Target, a YbjN domain-containing protein: MATPKDIEGYLDKSGYDFEKVDYGVWTINLPDLGKIAITHNEPLVVIRMKVADLPRKKGLEELYRKLLEMNSDEVVHGAFSIKGDSVILVDTLEDSKLDENELVASISSLEFAASRSIPVIKDYMGK

Starting nanobody: QVQLQESGGGLVAAGGSLRLSCAASGNVKRILDAGWYRQAPGKERELVASITSSGSTKYADSVKGRFTISRDNAKNTVYLAMASLKPEDTAVYYCAAEIIYREEGRPDIYDLDDYWGQGTQVTVSS

Predicted complex (target, then binder):
Amino acid sequence: MATPKDIEGYLDKSGYDFEKVDYGVWTINLPDLGKIAITHNEPLVVIRMKVADLPRKKGLEELYRKLLEMNSDEVVHGAFSIKGDSVILVDTLEDSKLDENELVASISSLEFAASRSIPVIKDYMGK
Amino acid sequence: QVQLQESGGGLVAAGGSLRLSCAASGNVKRILDAGWYRQAPGKERELVASITSSGSTKYADSVKGRFTISRDNAKNTVYLAMASLKPEDTAVYYCAAEIIYREEGRPDIYDLDDYWGQGTQVTVSS
Repeated sequence: MATPKDIEGYLDKSGYDFEKVDYGVWTINLPDLGKIAITHNEPLVVIRMKVADLPRKKGLEELYRKLLEMNSDEVVHGAFSIKGDSVILVDTLEDSKLDENELVASISSLEFAASRSIPVIKDYMGK
Repeated sequence: QVQLQESGGGLVAAGGSLRLSCAASGNVKRILDAGWYRQAPGKERELVASITSSGSTKYADSVKGRFTISRDNAKNTVYLAMASLKPEDTAVYYCAAEIIYREEGRPDIYDLDDYWGQGTQVTVSS
């Protein structure tokens, strides 16, 4: 069962630019994309990233549909979600037998999905 | 809910000093990167000073040597000490910060978002 110290060790070896915010809480800075928040609360490790703010308006149903399609077609680990007026990416891992490869795979999946989403979201927001 | 609130603005004579405070309230765990911005009448909002979560600072050329940004993580507060104030420093000053906070209904899960304060007026008289 991975502890916060184990997870911190995985982050250190990963080469990601991370910061320890508190016991079991870290952030990762992804240049030009934003920050990921990582929370360890036994038995779960939750990885979250805000991708974009949405305007308070109607007519975003096509964007929501596209994000759901991207969950199926392009996101390897985790998923896009809507939380309030934000698009987020979330992945949840169990700390049982969690290793560096699984943690890095989750982070890199969110990084890739976020990067792919930028032109999609911009198209809908720019119209 | 999470909010940023500026304080410490006001009217001051040229050459004077002010200290702005920006306090985060709500389910805040910590302020990460933060900055002070200002907007003078008829001008665009500009970065004045920034501070990273680790404490590294940057300043606009127009305020170097006169302004100091600092932080108190225990109080979830960011400060801007302004000295040798000039009439051209007159503006509304805004605090902005990345904040990690506890999610409502799931207090052991943290989220990260950007927040802006509502602004505080600084007026420097000749």

All structures and effects described here were predicted by a structural model and, though plausible, have not been checked by experiment.

The first mutant of the nanobody was Ser54→Arg + Tyr110→Ala. Ser54 in CDR2 had no lasting contact with the target, while Tyr110 in CDR3 lay against target Val25 and Thr39 and made a backbone hydrogen bond to Thr39. The predicted effect was positive, and this mutant replaced the starting design as the reference, the design on which further mutants were built and against which they were judged. Arg54 formed a salt bridge with target Asp17, hydrogen-bonded to the backbone of Phe18 and rested on Glu19. Ala110 kept the backbone bond and the Val25 contact. A long, positive side chain probably suited this acidic patch, although neither mutation was tested alone.

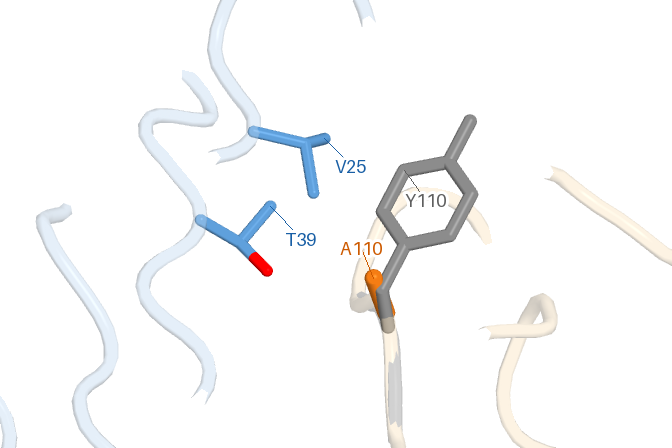
Tyr110→Ala beside target Val25 and Thr39, with the old side chain in gray, the new one in orange and target residues in blue. Each close-up shows one of several predicted models, with close polar atoms joined by dashes; a bond that most other predictions lack is treated as absent in the text.

Lys29→Leu changed a CDR1 residue that had formed a salt bridge with target Asp22. It had a positive predicted effect and was carried into the reference. Leu29 leaned on Asp22 without the charge pairing, and contacts appeared between binder Leu32 and target Thr27 and between binder Leu112 and target Ala37. Exposed salt bridges are often worth little because water competes for both charges, so closer packing may have outweighed the loss.

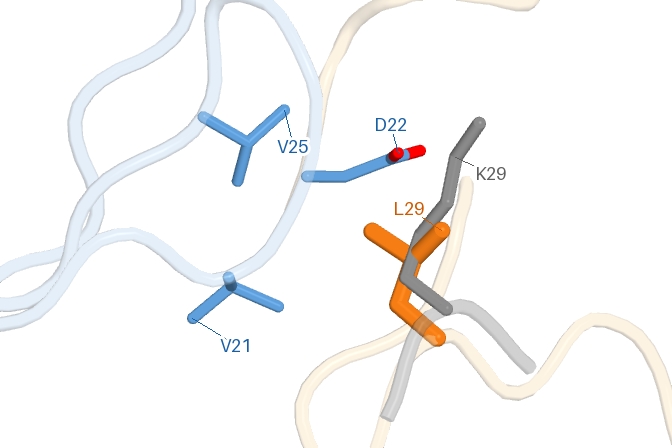
Lys29→Leu with target Val21, Asp22 and Val25.

Asp33→Trp + Ile100→Thr altered two loops. Asp33 in CDR1 had paired with target Lys35, and Ile100 in CDR3 had sat against target Val21. The predicted effect was strongly negative, and the reference stayed. Trp33 found no stable partner, and Thr100 only grazed target Val21 and Thr27. Binder Leu112 shifted from target Ala37 to Thr27, and binder Glu103 came to rest on target Lys83. Losing the charge pair, placing a small polar residue on a nonpolar spot, or both could have been responsible.

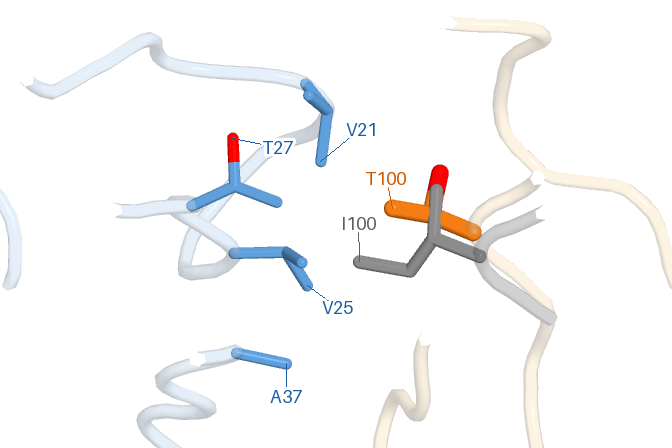
Ile100→Thr with target Val21, Val25, Thr27 and Ala37.

Next came Arg30→Tyr + Asp108→Ser. Arg30 in CDR1 had hydrogen-bonded to the backbone of target Lys20 and Val21 and lain against Val21, whereas Asp108 in CDR3 had only brushed target Thr39 and Asn41. The pair was not kept, as its predicted effect was negative. Tyr30 still touched Val21 but lost the hydrogen bonds, while Ser108 met Asn41 and hydrogen-bonded to it. Arginine's ability to donate hydrogen bonds to a strand's backbone may have mattered, though removing the charge at binder position 108 could also have contributed.

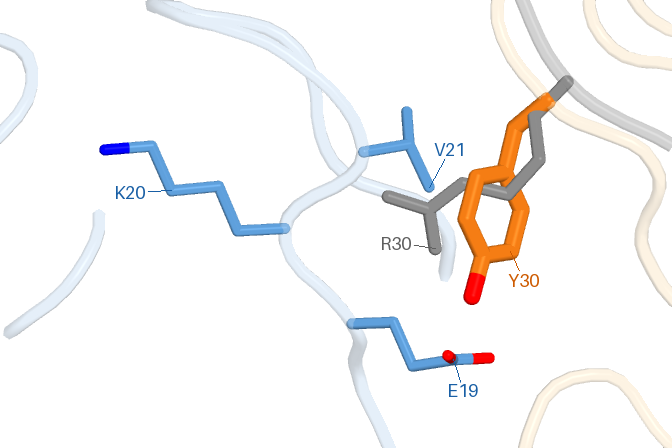
Arg30→Tyr with target Glu19, Lys20 and Val21.

Arg106→His replaced a CDR3 residue that had no persistent partner on the target. The predicted effect was neutral, and Arg106 remained. Histidine made no steady contact either, which suggested that this part of the loop contributed little to the interface.

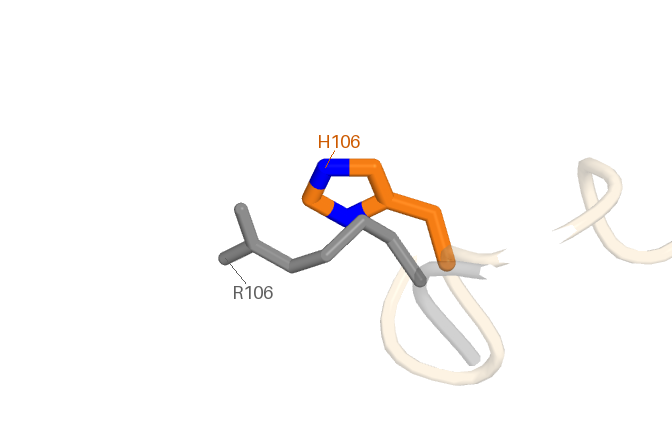
Arg106→His, with no target residue near enough to be drawn.

Glu103→Asp + Leu112→Ile made two conservative changes in CDR3. Glu103 had formed a salt bridge with target Lys83, and Leu112 had rested on target Lys35 and Ala37. Here the predicted effect was positive, and both mutations entered the reference. The new residues kept the same partners, so the contacts did not explain the gain. A shorter acid and a β-branched side chain might have held the loop more steadily.

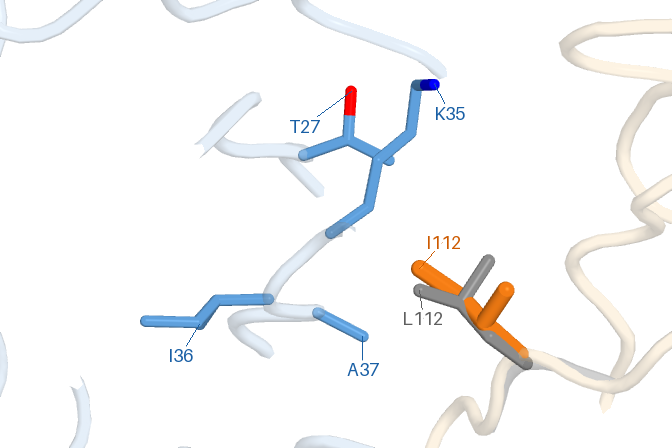
Leu112→Ile with target Thr27, Lys35, Ile36 and Ala37.

Ile109→Leu + Asp114→Leu also fell in CDR3, where Ile109 had lain against target Val46 and Arg48 and Asp114 had paired with target Lys50. With a negligible predicted effect, the mutant was not adopted. Leu109 kept both neighbors, while Leu114 had no lasting contact. Binder Ala110 lost its backbone bond to target Thr39 and binder Asp111 its packing against target Arg48, but binder Ile112 reached target Thr27. The Asp114 salt bridge seemed dispensable, perhaps because binder Asp113 could also pair with Lys50.

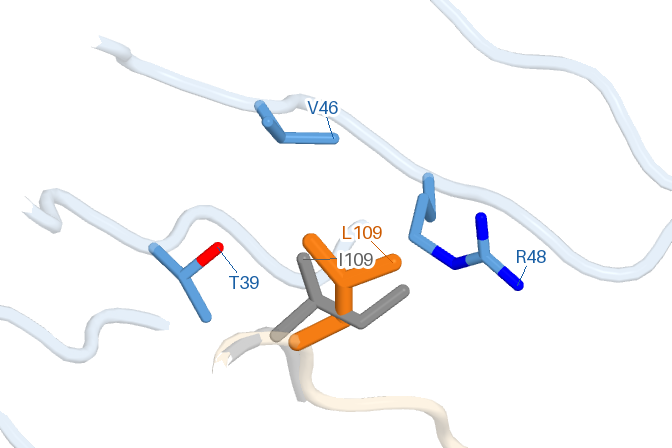
Ile109→Leu with target Thr39, Val46 and Arg48.

In Arg54→Gly + Asp108→Pro, the outgoing arginine had formed salt bridges with target Asp17 and Glu19 and bonded to the Phe18 backbone, and the aspartate had touched target Asn41. The predicted effect was negative, so both were retained. Gly54 scarcely reached Glu19, and Pro108 made a backbone hydrogen bond to Asn41. New contacts from binder Arg102 to target Asp22 and from binder Ile109 to target Thr39 did not compensate. Losing the arginine's polar network was a likely cause, but its share could not be separated from that of the proline.

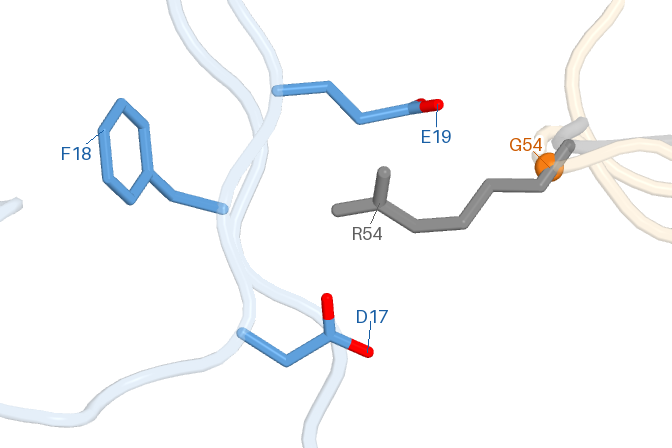
Arg54→Gly with target Asp17, Phe18 and Glu19.

Asp108→Lys reversed the charge of the binder residue resting on target Asn41. This single mutation had a strongly negative predicted effect and was dropped. The mutant could not be placed reliably on the target, so no new contacts could be read. Lysine may have been unfavorable in a loop facing target Arg48 and Lys83. A preference for an acid here would also fit the serine and proline mutants, although each carried a second mutation.

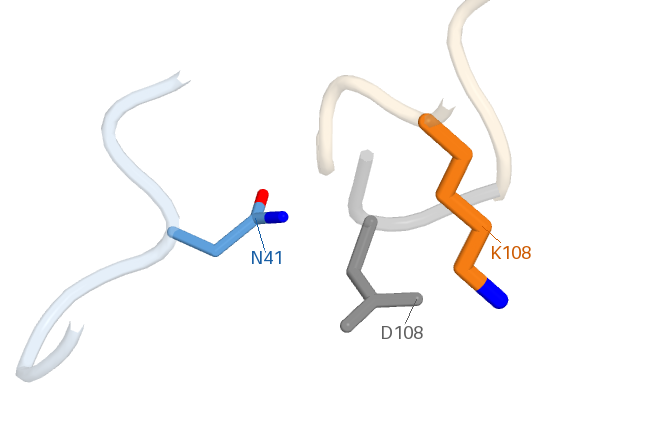
Asp108→Lys with target Asn41.

Glu98→Ile + Ile109→Trp changed two CDR3 residues. Glu98 had lain along target Lys35 and formed a salt bridge with it, and Ile109 had contacted target Val46 and Arg48. The predicted effect was neutral, leaving the reference unchanged. Ile98 still touched Lys35, Trp109 kept both partners, and binder Asp114 lost its salt bridge to target Lys50. Contact with the hydrocarbon stem of Lys35 may have been enough at position 98, and position 109 apparently had room for a large ring.

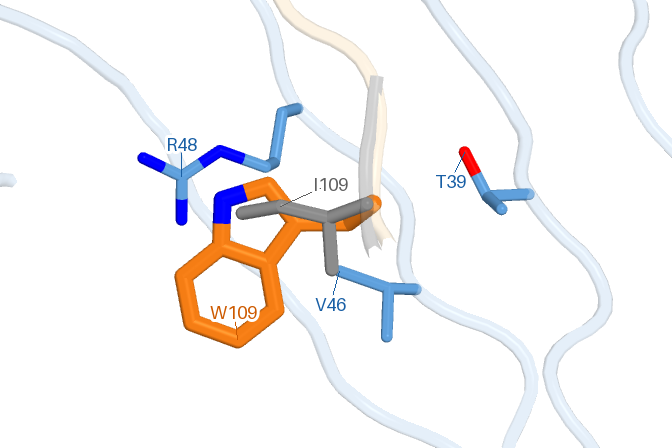
Ile109→Trp with target Thr39, Val46 and Arg48.

Glu98→Tyr + Ile109→Arg replaced the same two residues, the first paired with target Lys35 and the second set against target Val46 and Arg48. The predicted effect was negligible, and neither mutation was kept. Tyr98 lay against Lys35. Arg109 lost Val46 but stayed against Arg48 despite their like charges, possibly because the site was open enough for water to screen the repulsion. Binder Ile112 also gained a contact with target Thr27.

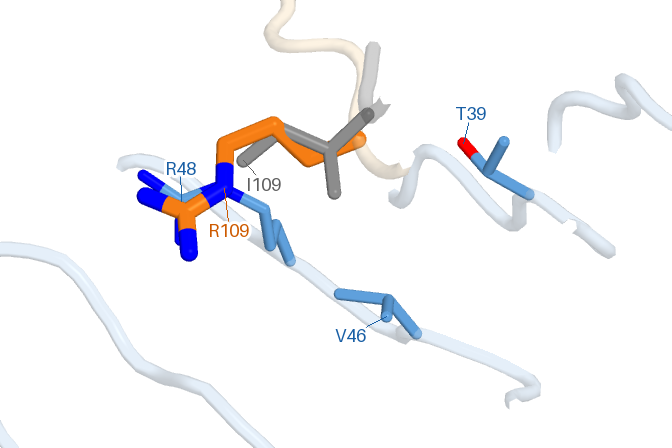
Ile109→Arg with target Thr39, Val46 and Arg48.

Ile112→Pro altered the CDR3 residue seated on target Lys35 and Ala37. Its predicted effect was large and negative, and isoleucine stayed. Pro112 touched only Ala37, and binder Asp114 lost its pairing with target Lys50. Proline reaches less far than leucine or isoleucine and restricts the backbone, so it probably both reduced packing and distorted this stretch of the loop.

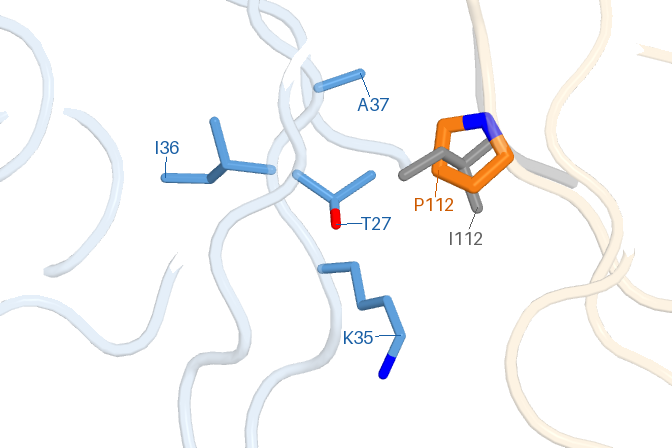
Ile112→Pro with target Thr27, Lys35, Ile36 and Ala37.

Ala110→Leu enlarged a residue whose contact in the reference was a backbone hydrogen bond to target Thr39. The predicted effect came out neutral, so alanine was retained. Leu110 reached target Val25 but lost that bond. Binder Arg54 lost its salt bridge to target Glu19, binder Ile100 left target Val21, and binder Asp108 traded packing against target Asn41 for a hydrogen bond. The new contacts may have roughly offset the losses.

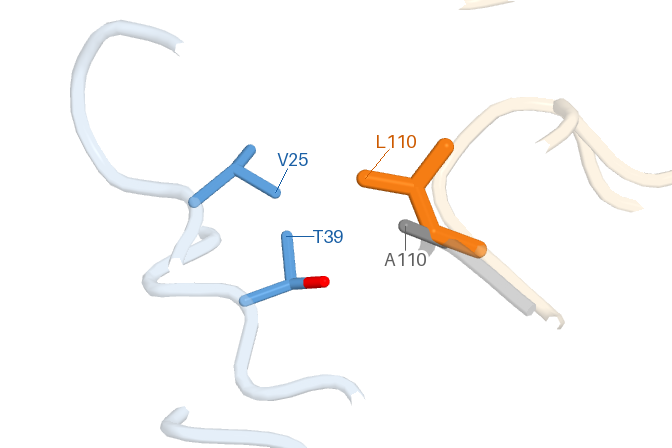
Ala110→Leu with target Val25 and Thr39.

Ile100→Trp + Ala110→Phe put two aromatic residues into CDR3, where Ile100 had touched target Val21 and Ala110 had bonded through its backbone to target Thr39. A strongly negative predicted effect ruled the pair out. Trp100 spread over target Val21, Val25, Thr27 and Ala37, and Phe110 lay on Thr39 without the hydrogen bond. Binder Leu32 and Asp108 lost their packing against target Thr27 and Asn41, respectively. Despite the tryptophan's wider reach, the added bulk may have pushed neighboring residues away, though neither mutation could be blamed alone.

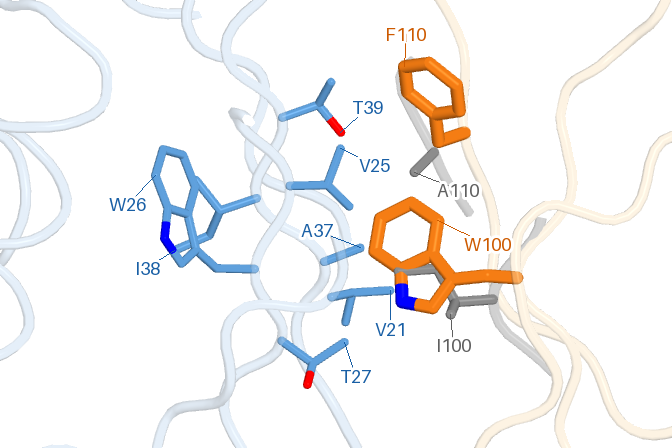
Ile100→Trp + Ala110→Phe with target residues including Val21, Val25, Thr27, Ala37 and Thr39.

Glu98→Tyr, on its own, removed the acid that had lain along target Lys35 and paired with it. The predicted effect was neutral, and the reference stood. Tyr98 kept the packing, binder Asp33 settled against Lys35, binder Asp108 hydrogen-bonded to target Asn41, and binder Ile112 touched target Thr27. The charge at position 98 therefore seemed optional, perhaps because Asp33 also offered Lys35 an acid. The result further suggested that Arg109 had been close to neutral in the earlier pair.

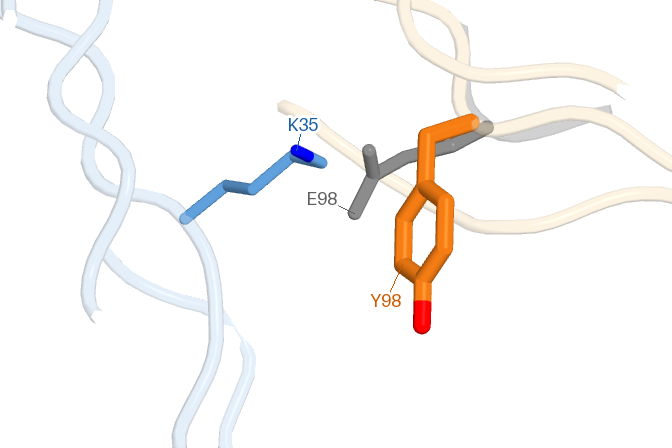
Glu98→Tyr with target Lys35.

The best design overall carried Lys29→Leu + Ser54→Arg + Glu103→Asp + Tyr110→Ala + Leu112→Ile, and their combined predicted effect relative to the starting nanobody was strongly positive.

Final sequence: QVQLQESGGGLVAAGGSLRLSCAASGNVLRILDAGWYRQAPGKERELVASITSRGSTKYADSVKGRFTISRDNAKNTVYLAMASLKPEDTAVYYCAAEIIYRDEGRPDIADIDDYWGQGTQVTVSS

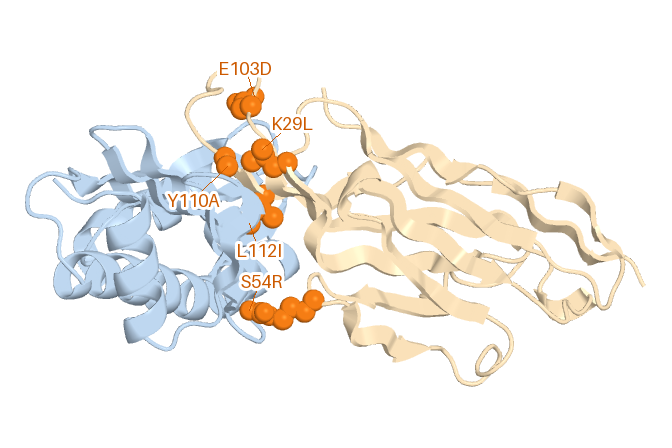
The whole final complex, with the target in pale blue, the binder in pale orange and the side chains that differ from the start as orange spheres.

Taken together, the predictions favored a binder that matched the target's two charged regions and packed on the strands between them. On the acidic side, they favored arginine at binder position 54, facing target Asp17 and Glu19, and at position 30, beside target Val21. On the basic side, they favored acids, with binder Asp33 on target Lys35 and binder Asp103 on target Lys83. Support for these four came from double mutants. Binder Asp111, paired with target Arg48 and Lys83, and binder Asp113, paired with target Lys50, fitted the pattern but were never mutated.

For packing, the predictions favored medium-sized aliphatic side chains: binder Leu29 on target Asp22 and Val25, binder Ile100 on target Val21, and binder Ile112 on target Lys35 and Ala37. Alanine sufficed at binder position 110, where the backbone bonded to target Thr39, and aspartate was best left at 108, beside target Asn41. Binder positions 98, 106, 109 and 114 tolerated the replacements tried, without gain. The clearest things to avoid were lysine at 108 and proline at 112. The predictions also strongly disfavored Trp33 combined with Thr100 and Trp100 combined with Phe110, and more moderately the pairs that removed Arg30 or Arg54 along with Asp108.